User: The target is the Nitrosopumilus output domain-containing protein from Thermoprotei, and the binder is an 86-residue minibinder.
Target sequence: MSRSASLVKRKLEVIYEKFINLQGADFERVLQFHMSLRNIKNVKEVFVKEPLKFKEAFIDIFGEAAWYIMLDVLKNICRKAGIEEKMLEELFGLNRNEKEGDILQNI
Starting binder sequence: MESEEEKEERIKEVKRSYYKFLKFQRSVIKKNLKKNKNISEEEKEEIEKLLDDIVKIAKENIFDVDFKYLTFLVILLLALFYIVLN

Modelled complex:
Amino acid sequence: MSRSASLVKRKLEVIYEKFINLQGADFERVLQFHMSLRNIKNVKEVFVKEPLKFKEAFIDIFGEAAWYIMLDVLKNICRKAGIEEKMLEELFGLNRNEKEGDILQNI
Amino acid sequence: MESEEEKEERIKEVKRSYYKFLKFQRSVIKKNLKKNKNISEEEKEEIEKLLDDIVKIAKENIFDVDFKYLTFLVILLLALFYIVLN
Repeated sequence: MSRSASLVKRKLEVIYEKFINLQGADFERVLQFHMSLRNIKNVKEVFVKEPLKFKEAFIDIFGEAAWYIMLDVLKNICRKAGIEEKMLEELFGLNRNEKEGDILQNI
Repeated sequence: MESEEEKEERIKEVKRSYYKFLKFQRSVIKKNLKKNKNISEEEKEEIEKLLDDIVKIAKENIFDVDFKYLTFLVILLLALFYIVLN
């Protein structure tokens, strides 16, 4: 594992830990139960190693609106921890359609 | 292999965790609501009543409602949490 990939993993672990501290252990149990039905054995591991898979599972459980609420909470955690929010956008595949739309409008 | 009785008990345990989460989040949201200066006193009272109603509904119906209903209550709390944080 490269140092860059290890640093991203460490940042995601910090974000996840702070997120569960805000939401509580009972929410983690709820989330783990629903993720288990989707063959995800460890919620923290999938968040850290496969963030897109986490996003897709979260949306399947709670819907797209709830995902954007969670994303805002995660961004707030990043701001307070000094972690770049841009990292979240890249890892969770956000705003790609918006960027392509903007480019087309300038033509 | 998980028996039918073991599956039912695991489902009840998850439903208890939903209720405990709703109670925990109610207390967290109320604490943060007192500190929020962008929300009027009238709006704070309405949010507190909604939080109490959500927890009461969950307490009274926890094993009679399905996970979709409990998930809806969670989504409502997440939205209130977002509002109170900002």
All structures here are computed, and any effect on binding is a model's prediction, not a measurement. The first substitution is K20R, in the binder's helix 1. If it were made, would you call the result a stronger or weaker binder?

Reply: Neither; the prediction is comparable to before, so the starting design remains the incumbent. K20 lies against the target's D26. R20 keeps that contact and adds a modelled salt bridge to D26, but it also comes near the target's R29. Attraction to one charge and repulsion from the other may roughly cancel.

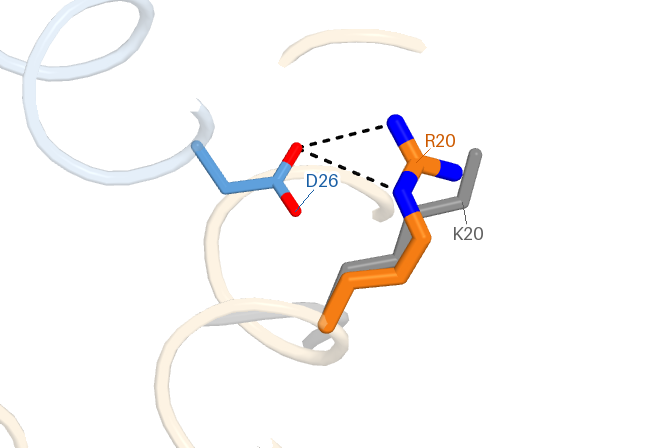
K20R beside target residue D26, with the old side chain in gray, the new one in orange and the target in blue. These views use one predicted model apiece and draw its polar contacts as dashes; the text goes by what most predictions agree on, which may be fewer bonds.

User: Next is V14L, also in helix 1. V14 rests against the target's F33. Is this binder predicted to be worse after the substitution than the incumbent is?

Reply: Yes, it is predicted to bind far worse, and the incumbent stays. With L14, the model no longer settles on a trustworthy placement of the binder, so there are no new contacts to interpret. Both side chains are greasy, so lost hydrophobicity is not the issue. Leucine is larger, and this spot may not have room for it.

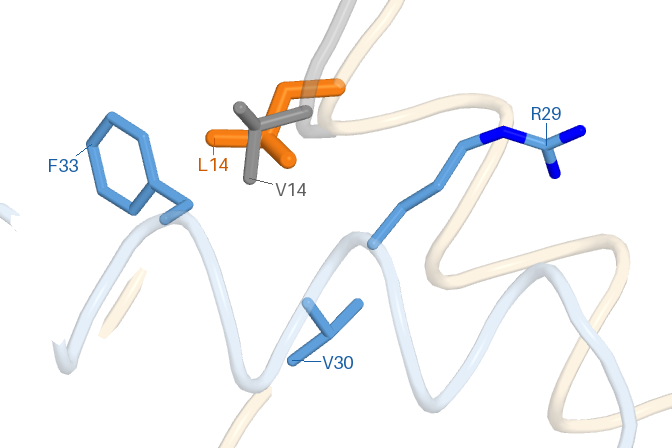
V14L near target residues R29, V30 and F33.

User: Now F21V in helix 1. F21 touches Q23, D26 and F27 of the target. What would you expect if this substitution were tested against the target?

Reply: Expect roughly unchanged binding, by the prediction; the incumbent stays. V21 still meets D26 and F27 but loses Q23. S17 also lets go of D26. In exchange, three helix 3 residues gain contacts: V74 with F27, I75 with A66 and Y82 with V73. Those gains may offset what the smaller side chain gives up.

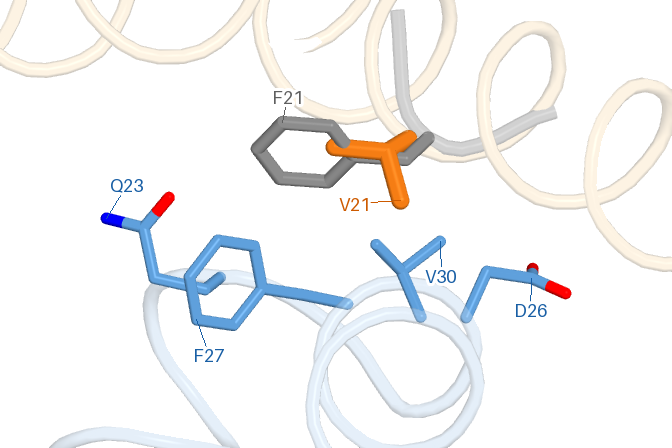
F21V near target residues Q23, D26, F27 and V30.

User: Same position, different replacement: F21Y. Choose one label for it: beneficial, detrimental or neutral.

Reply: Beneficial, as predicted, so Y21 is carried forward in a new incumbent. The ring keeps all three of F21's contacts, with Q23, D26 and F27, and gains a hydrogen bond to Q23. Tyrosine is essentially phenylalanine plus a hydroxyl, so the likely reason is that extra polar contact with a polar target residue.

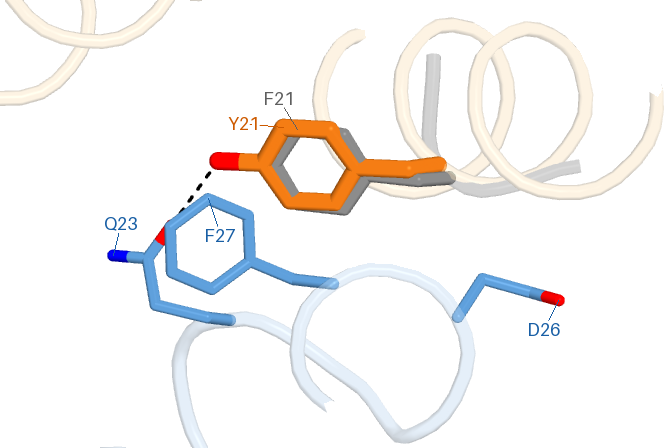
F21Y near target residues Q23, D26 and F27.

User: Then S17A, one helical turn before Y21. In the incumbent, S17 touches D26 of the target and hydrogen-bonds to it. With alanine there, would you call the result a stronger or weaker binder?

Reply: Stronger, according to the prediction, and A17 joins the incumbent. The hydrogen bond to D26 disappears, yet A17 still touches D26 and now reaches R29 as well. Y82, on helix 3, picks up a contact with I69. One plausible reading is that a small nonpolar side chain fits this close contact without the cost of burying a hydroxyl.

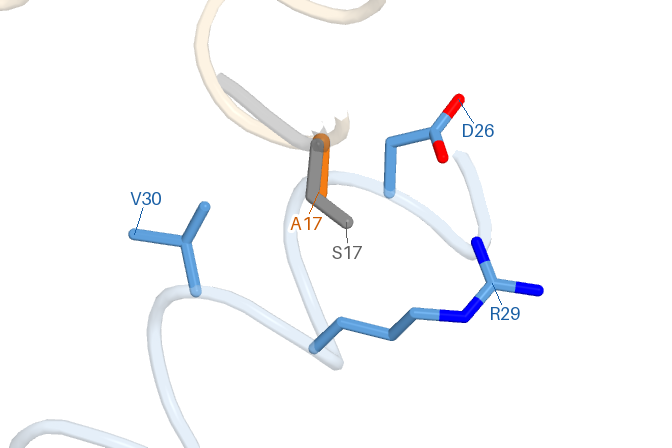
S17A near target residues D26, R29 and V30.

User: The next design combines three substitutions: E2L in a loop near the start of the binder, and T71K and I75V in helix 3. Both T71 and I75 sit against the target's F62. Is the combination predicted to be a worse binder than the incumbent?

Reply: No, it is predicted to bind better, and all three substitutions are carried forward. K71 keeps F62 and adds I61, although its positive charge lies near the target's R38. V75 keeps F62 and adds A66. Position 2 has no steady target contact either way, while L85 gains one with N76. The added contacts around I61 and A66 may help, but the three changes came together and none can be given the credit.

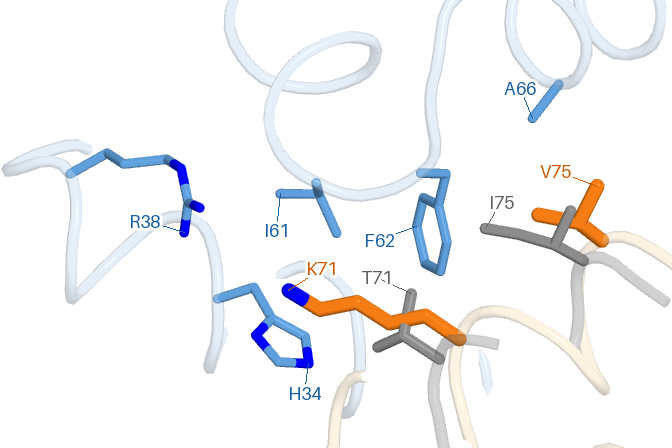
T71K and I75V near target residues H34, R38, I61, F62 and A66.

User: Now a pair: Y18S in helix 1 and A79V in helix 3. Y18 touches V30 and hydrogen-bonds to H34, while A79 only grazes I69. What would you expect of this design against the target?

Reply: Expect much weaker binding, by the prediction; the incumbent stays. The model finds no reliable placement for the changed binder. Serine keeps a hydroxyl but loses tyrosine's ring, which could cost the contact with V30. With A79V made at the same time, though, this design cannot say which substitution does the damage.

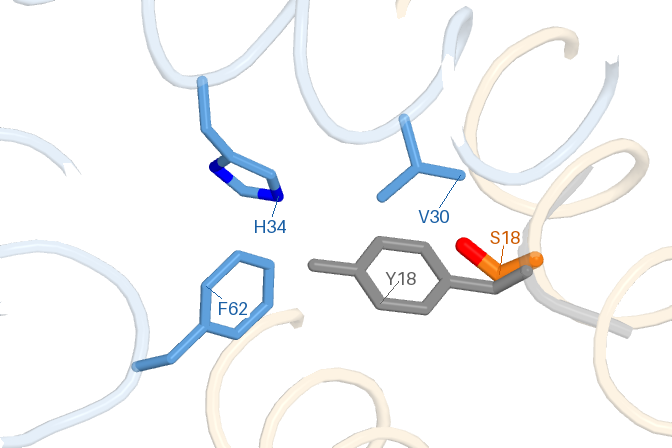
Y18S near target residues V30, H34 and F62.

User: F72K is in helix 3, at a position with no steady target contact. Beneficial, detrimental or neutral?

Reply: Beneficial, as predicted, and K72 enters the incumbent. The lysine makes no steady contact with the target either. The one change listed at the interface is that V74, two residues along, now touches F27. That is a thin explanation for the gain, and the contacts do not show how K72 would cause it.

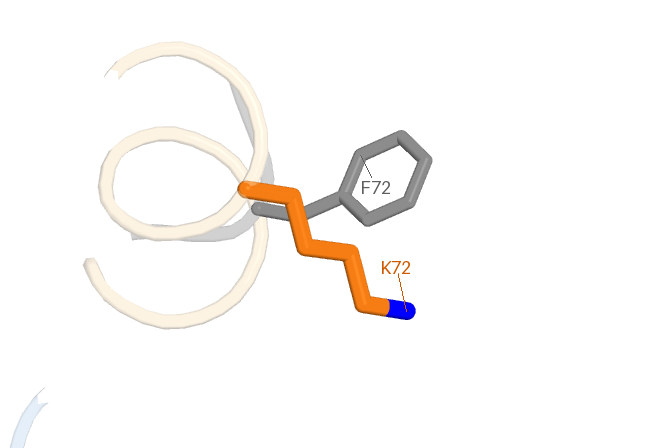
F72K, with no target residue close enough to be drawn.

User: Back to position 18, this time with Y18A alone. Would you call the result a stronger or weaker binder?

Reply: Weaker, and by a large margin in the prediction. The incumbent keeps Y18. Again the model cannot place the binder with confidence. Alanine has neither a ring to lie against V30 nor a polar group to bond with H34, so losing both is the likely problem.

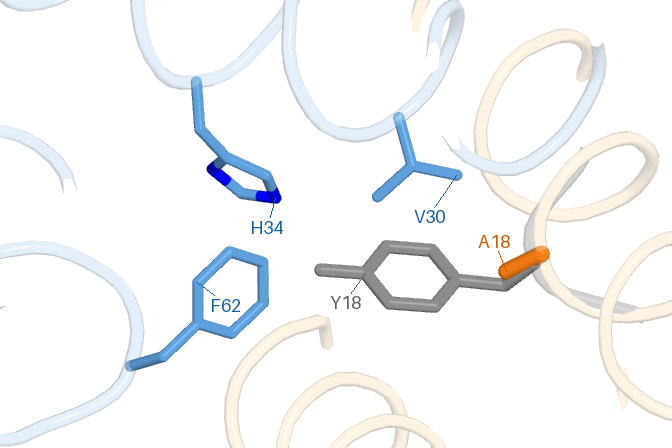
Y18A near target residues V30, H34 and F62.

User: L85N is near the end of helix 3, where L85 touches the target's N76. Is the binder predicted to be worse with asparagine than the incumbent is?

Reply: No, it is predicted to bind about the same, and the incumbent stays. N85 loses the contact with N76, and L78 also loses I69. That these losses cost so little suggests that L85 contributes only modestly at the edge of the interface.

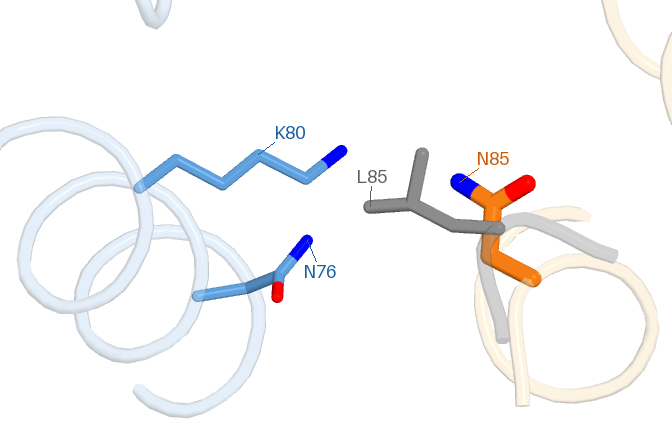
L85N near target residues N76 and K80.

User: F24Y is in helix 1, where F24 lies against Q23 and G24 of the target. What would you expect from it?

Reply: Expect roughly unchanged binding, as modelled; F24 remains in the incumbent. Y24 keeps both contacts and adds a hydrogen bond to the backbone of N21. The new bond may only replace interactions that its hydroxyl would otherwise make with water, leaving little net gain.

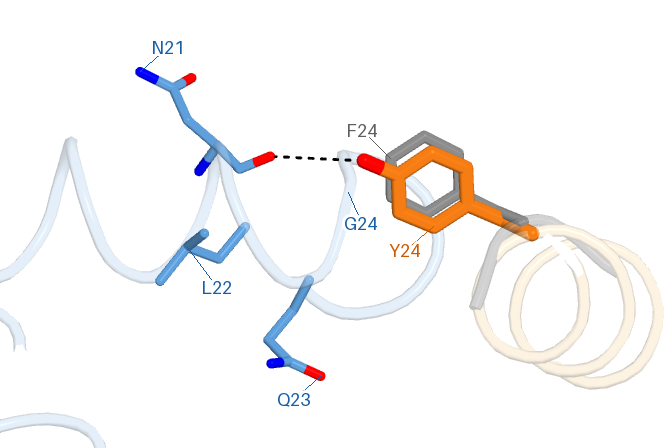
F24Y near target residues N21, L22, Q23 and G24.

User: L78V falls in the middle of helix 3's contact surface, where L78 touches I69 and M70. Which label fits: beneficial, detrimental or neutral?

Reply: Detrimental, by the prediction, so L78 stays. V78 keeps I69 but no longer reaches M70. Nearby, V74 loses F27, and F81 loses both L22 and V73; Y82's new contact with I69 does not make up for this. Valine is shorter than leucine, and probably fills this greasy patch less well.

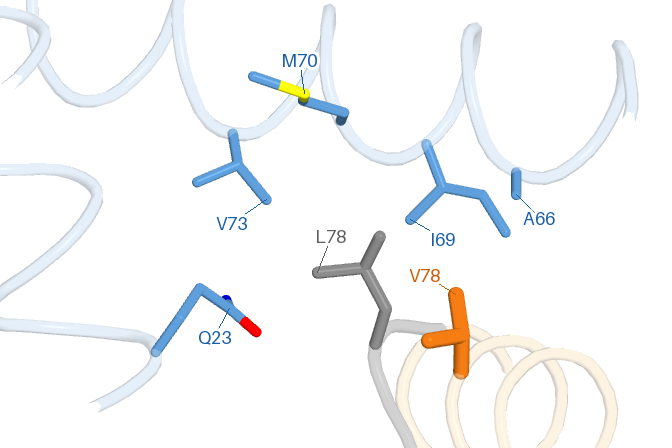
L78V near target residues Q23, A66, I69, M70 and V73.

User: Y18H puts a different ring at position 18, one that can also hydrogen-bond. Would the result be a stronger or weaker binder?

Reply: Weaker, again by a large margin in the prediction, and the incumbent stays. This one is harder to explain. H18 still touches V30 and hydrogen-bonds to H34, and it even adds packing against H34. K71 gains a hydrogen bond to the backbone of I61, and Y82 gains I69. The contacts alone do not account for the drop. Histidine's smaller, more polar ring may simply be a poorer substitute for tyrosine's.

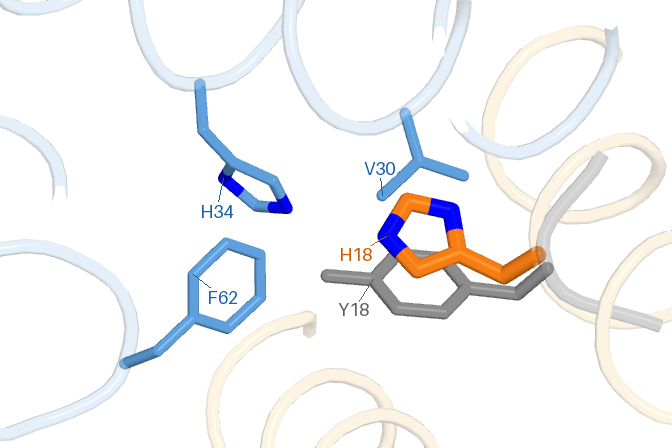
Y18H near target residues V30, H34 and F62.

User: V28E, toward the far end of helix 1, replaces a greasy residue that only brushes L22 with a charged one. Is it predicted to be a worse binder than the incumbent?

Reply: No, it is predicted to bind about the same, and the incumbent stays. E28 brushes L22 just as lightly. R10 gains a contact with F33, with no clear benefit. With so little contact at position 28, a change of charge there probably has little to act on.

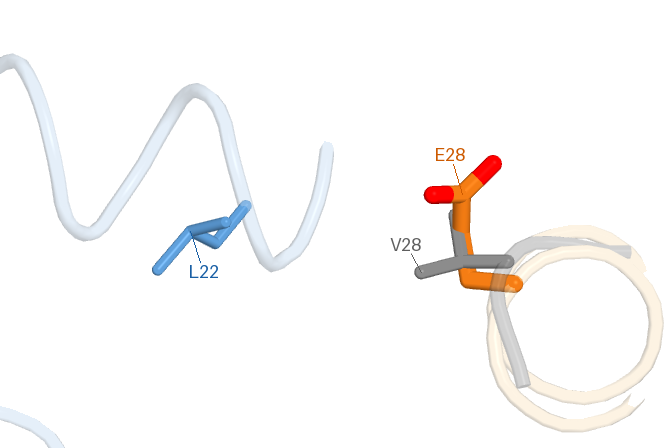
V28E near target residue L22.

User: The next design has two substitutions, Y21F in helix 1 and K71T in helix 3. Each returns a position to its starting residue. What would you expect?

Reply: Expect much weaker binding, by the prediction; the incumbent keeps Y21 and K71. F21 holds on to Q23, D26 and F27 but loses the hydrogen bond to Q23. T71 keeps F62, loses I61 and no longer places a positive charge near R38. V74 also lets go of F27. These losses point the right way but look small beside so large a drop, and the pair cannot show which substitution matters more.

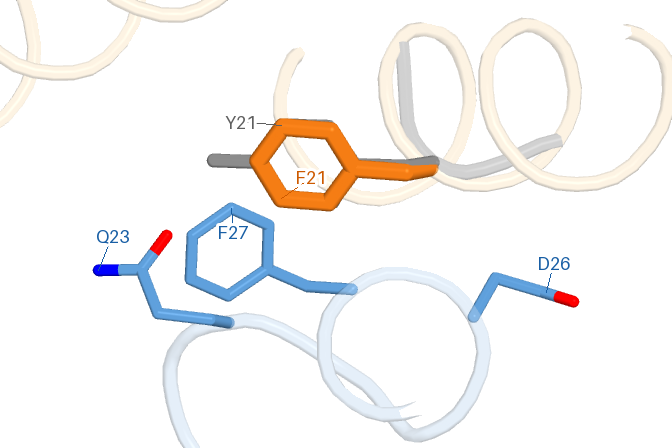
Y21F near target residues Q23, D26 and F27.

User: Another pair: K20G in helix 1 and D66P in the loop just before helix 3. K20 touches D26, and D66 has no steady contact. Beneficial, detrimental or neutral?

Reply: Beneficial, as predicted, and both substitutions are carried forward. G20 barely reaches D26, and P66 touches nothing steadily. Meanwhile, V14 gains V30 and A17 gains D26. Removing the bulky lysine may let helix 1 sit closer, but that is a guess: the proline came with it, and neither can be credited alone.

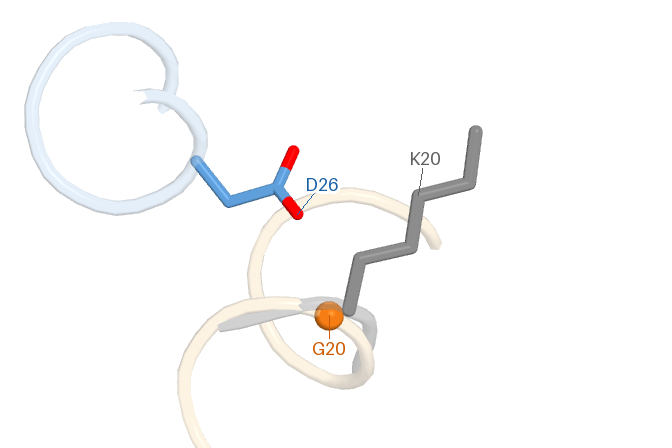
K20G near target residue D26.

User: Now Y21F by itself, in this new incumbent. Y21 touches Q23 and F27 and hydrogen-bonds to Q23. Stronger or weaker?

Reply: Neither; the predicted binding is comparable to before, and Y21 stays. F21 keeps F27 but loses Q23 entirely. On helix 3, V75 loses F62, and L78 loses I69 and M70. Those losses would suggest a weaker binder, so the contacts do not explain the even result. The hydroxyl's value seems to depend on the rest of the design, since adding it earlier was predicted to help.

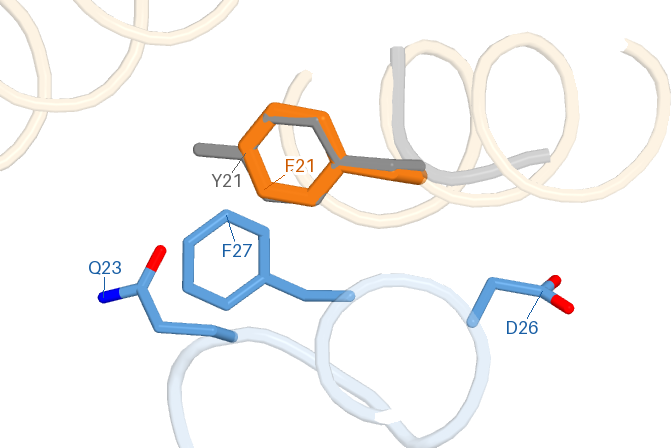
Y21F near target residues Q23, D26 and F27.

User: Y18L swaps the tyrosine, which touches V30 and H34 and hydrogen-bonds to H34, for a greasy side chain without a ring. Is the binder predicted to be worse than the incumbent?

Reply: Yes, it is predicted to bind far worse, and Y18 stays. L18 barely reaches V30 and loses H34 altogether. F67 shifts from F33 to I61 and F62, while K71 gives up its packing on I61 for a hydrogen bond to that residue's backbone. Leucine is hydrophobic, but it has no aromatic ring or hydroxyl, and grease alone seems not to be enough here.

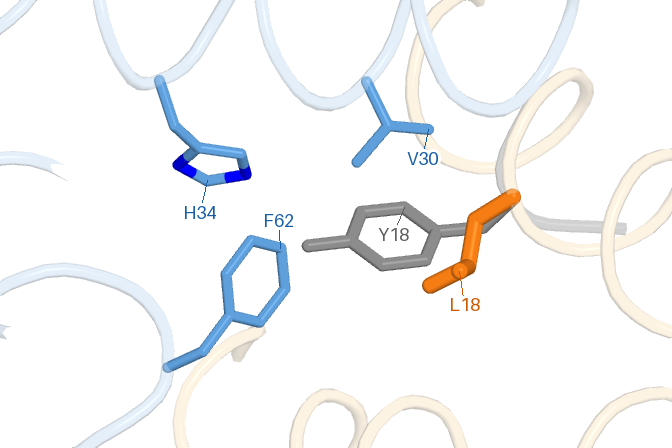
Y18L near target residues V30, H34 and F62.

User: Which design stands as the overall best, and how does it compare with the start?

Reply: The best is the incumbent that took in K20G and D66P. It carries E2L, S17A, K20G, F21Y, D66P, T71K, F72K and I75V, and is predicted to bind far better than the starting design.
Best binder sequence: MLSEEEKEERIKEVKRAYYGYLKFQRSVIKKNLKKNKNISEEEKEEIEKLLDDIVKIAKENIFDVPFKYLKKLVVLLLALFYIVLN

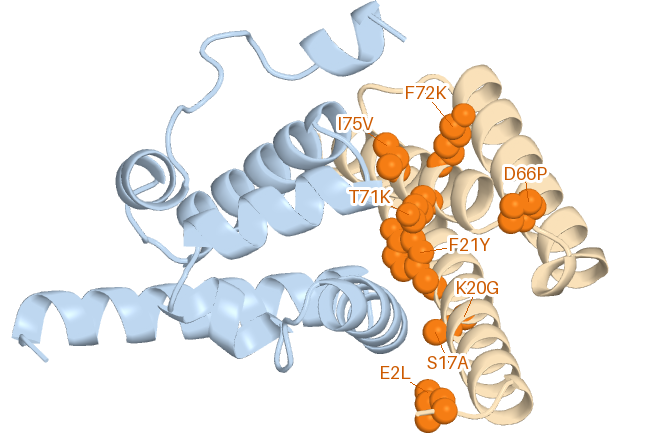
The whole final complex, with the target in pale blue, the binder in pale orange, and the side chains that differ from the start as orange spheres.

User: What does this target want from a binder?

Reply: The predictions favor two helices that together cover a largely greasy surface with a few polar contacts.

On helix 1, Y18 is the clearest requirement. Alanine, leucine and histidine are each predicted to be far worse there, as is serine, though that came with A79V. The position seems to need tyrosine's ring and hydroxyl together, against V30 and H34. V14, facing V30 and F33, is best left as valine, since leucine is predicted to fail badly. Position 17 favors small alanine over serine beside D26 and R29. Position 21 is more forgiving: tyrosine can bond to Q23, but its advantage over phenylalanine appears in one design and not in a later one. F24 covers Q23 and G24, and tyrosine does about as well there.

On helix 3, L78 should keep its length to reach I69 and M70. Around it, F67 meets F33 and H34, V74 meets F27 and F62, and F81 meets L22 and V73, so greasy side chains suit this face. K71 and V75 belong to a favored combination, but their separate value is unproven. L85 at the edge looks replaceable.

Avoid trimming L78, enlarging V14 or replacing Y18. Don't assume that an added charge or hydrogen bond will help: K20R and F24Y gain such contacts without a predicted benefit. Nor should residues away from the target be ignored, since F72K is predicted to help without touching it.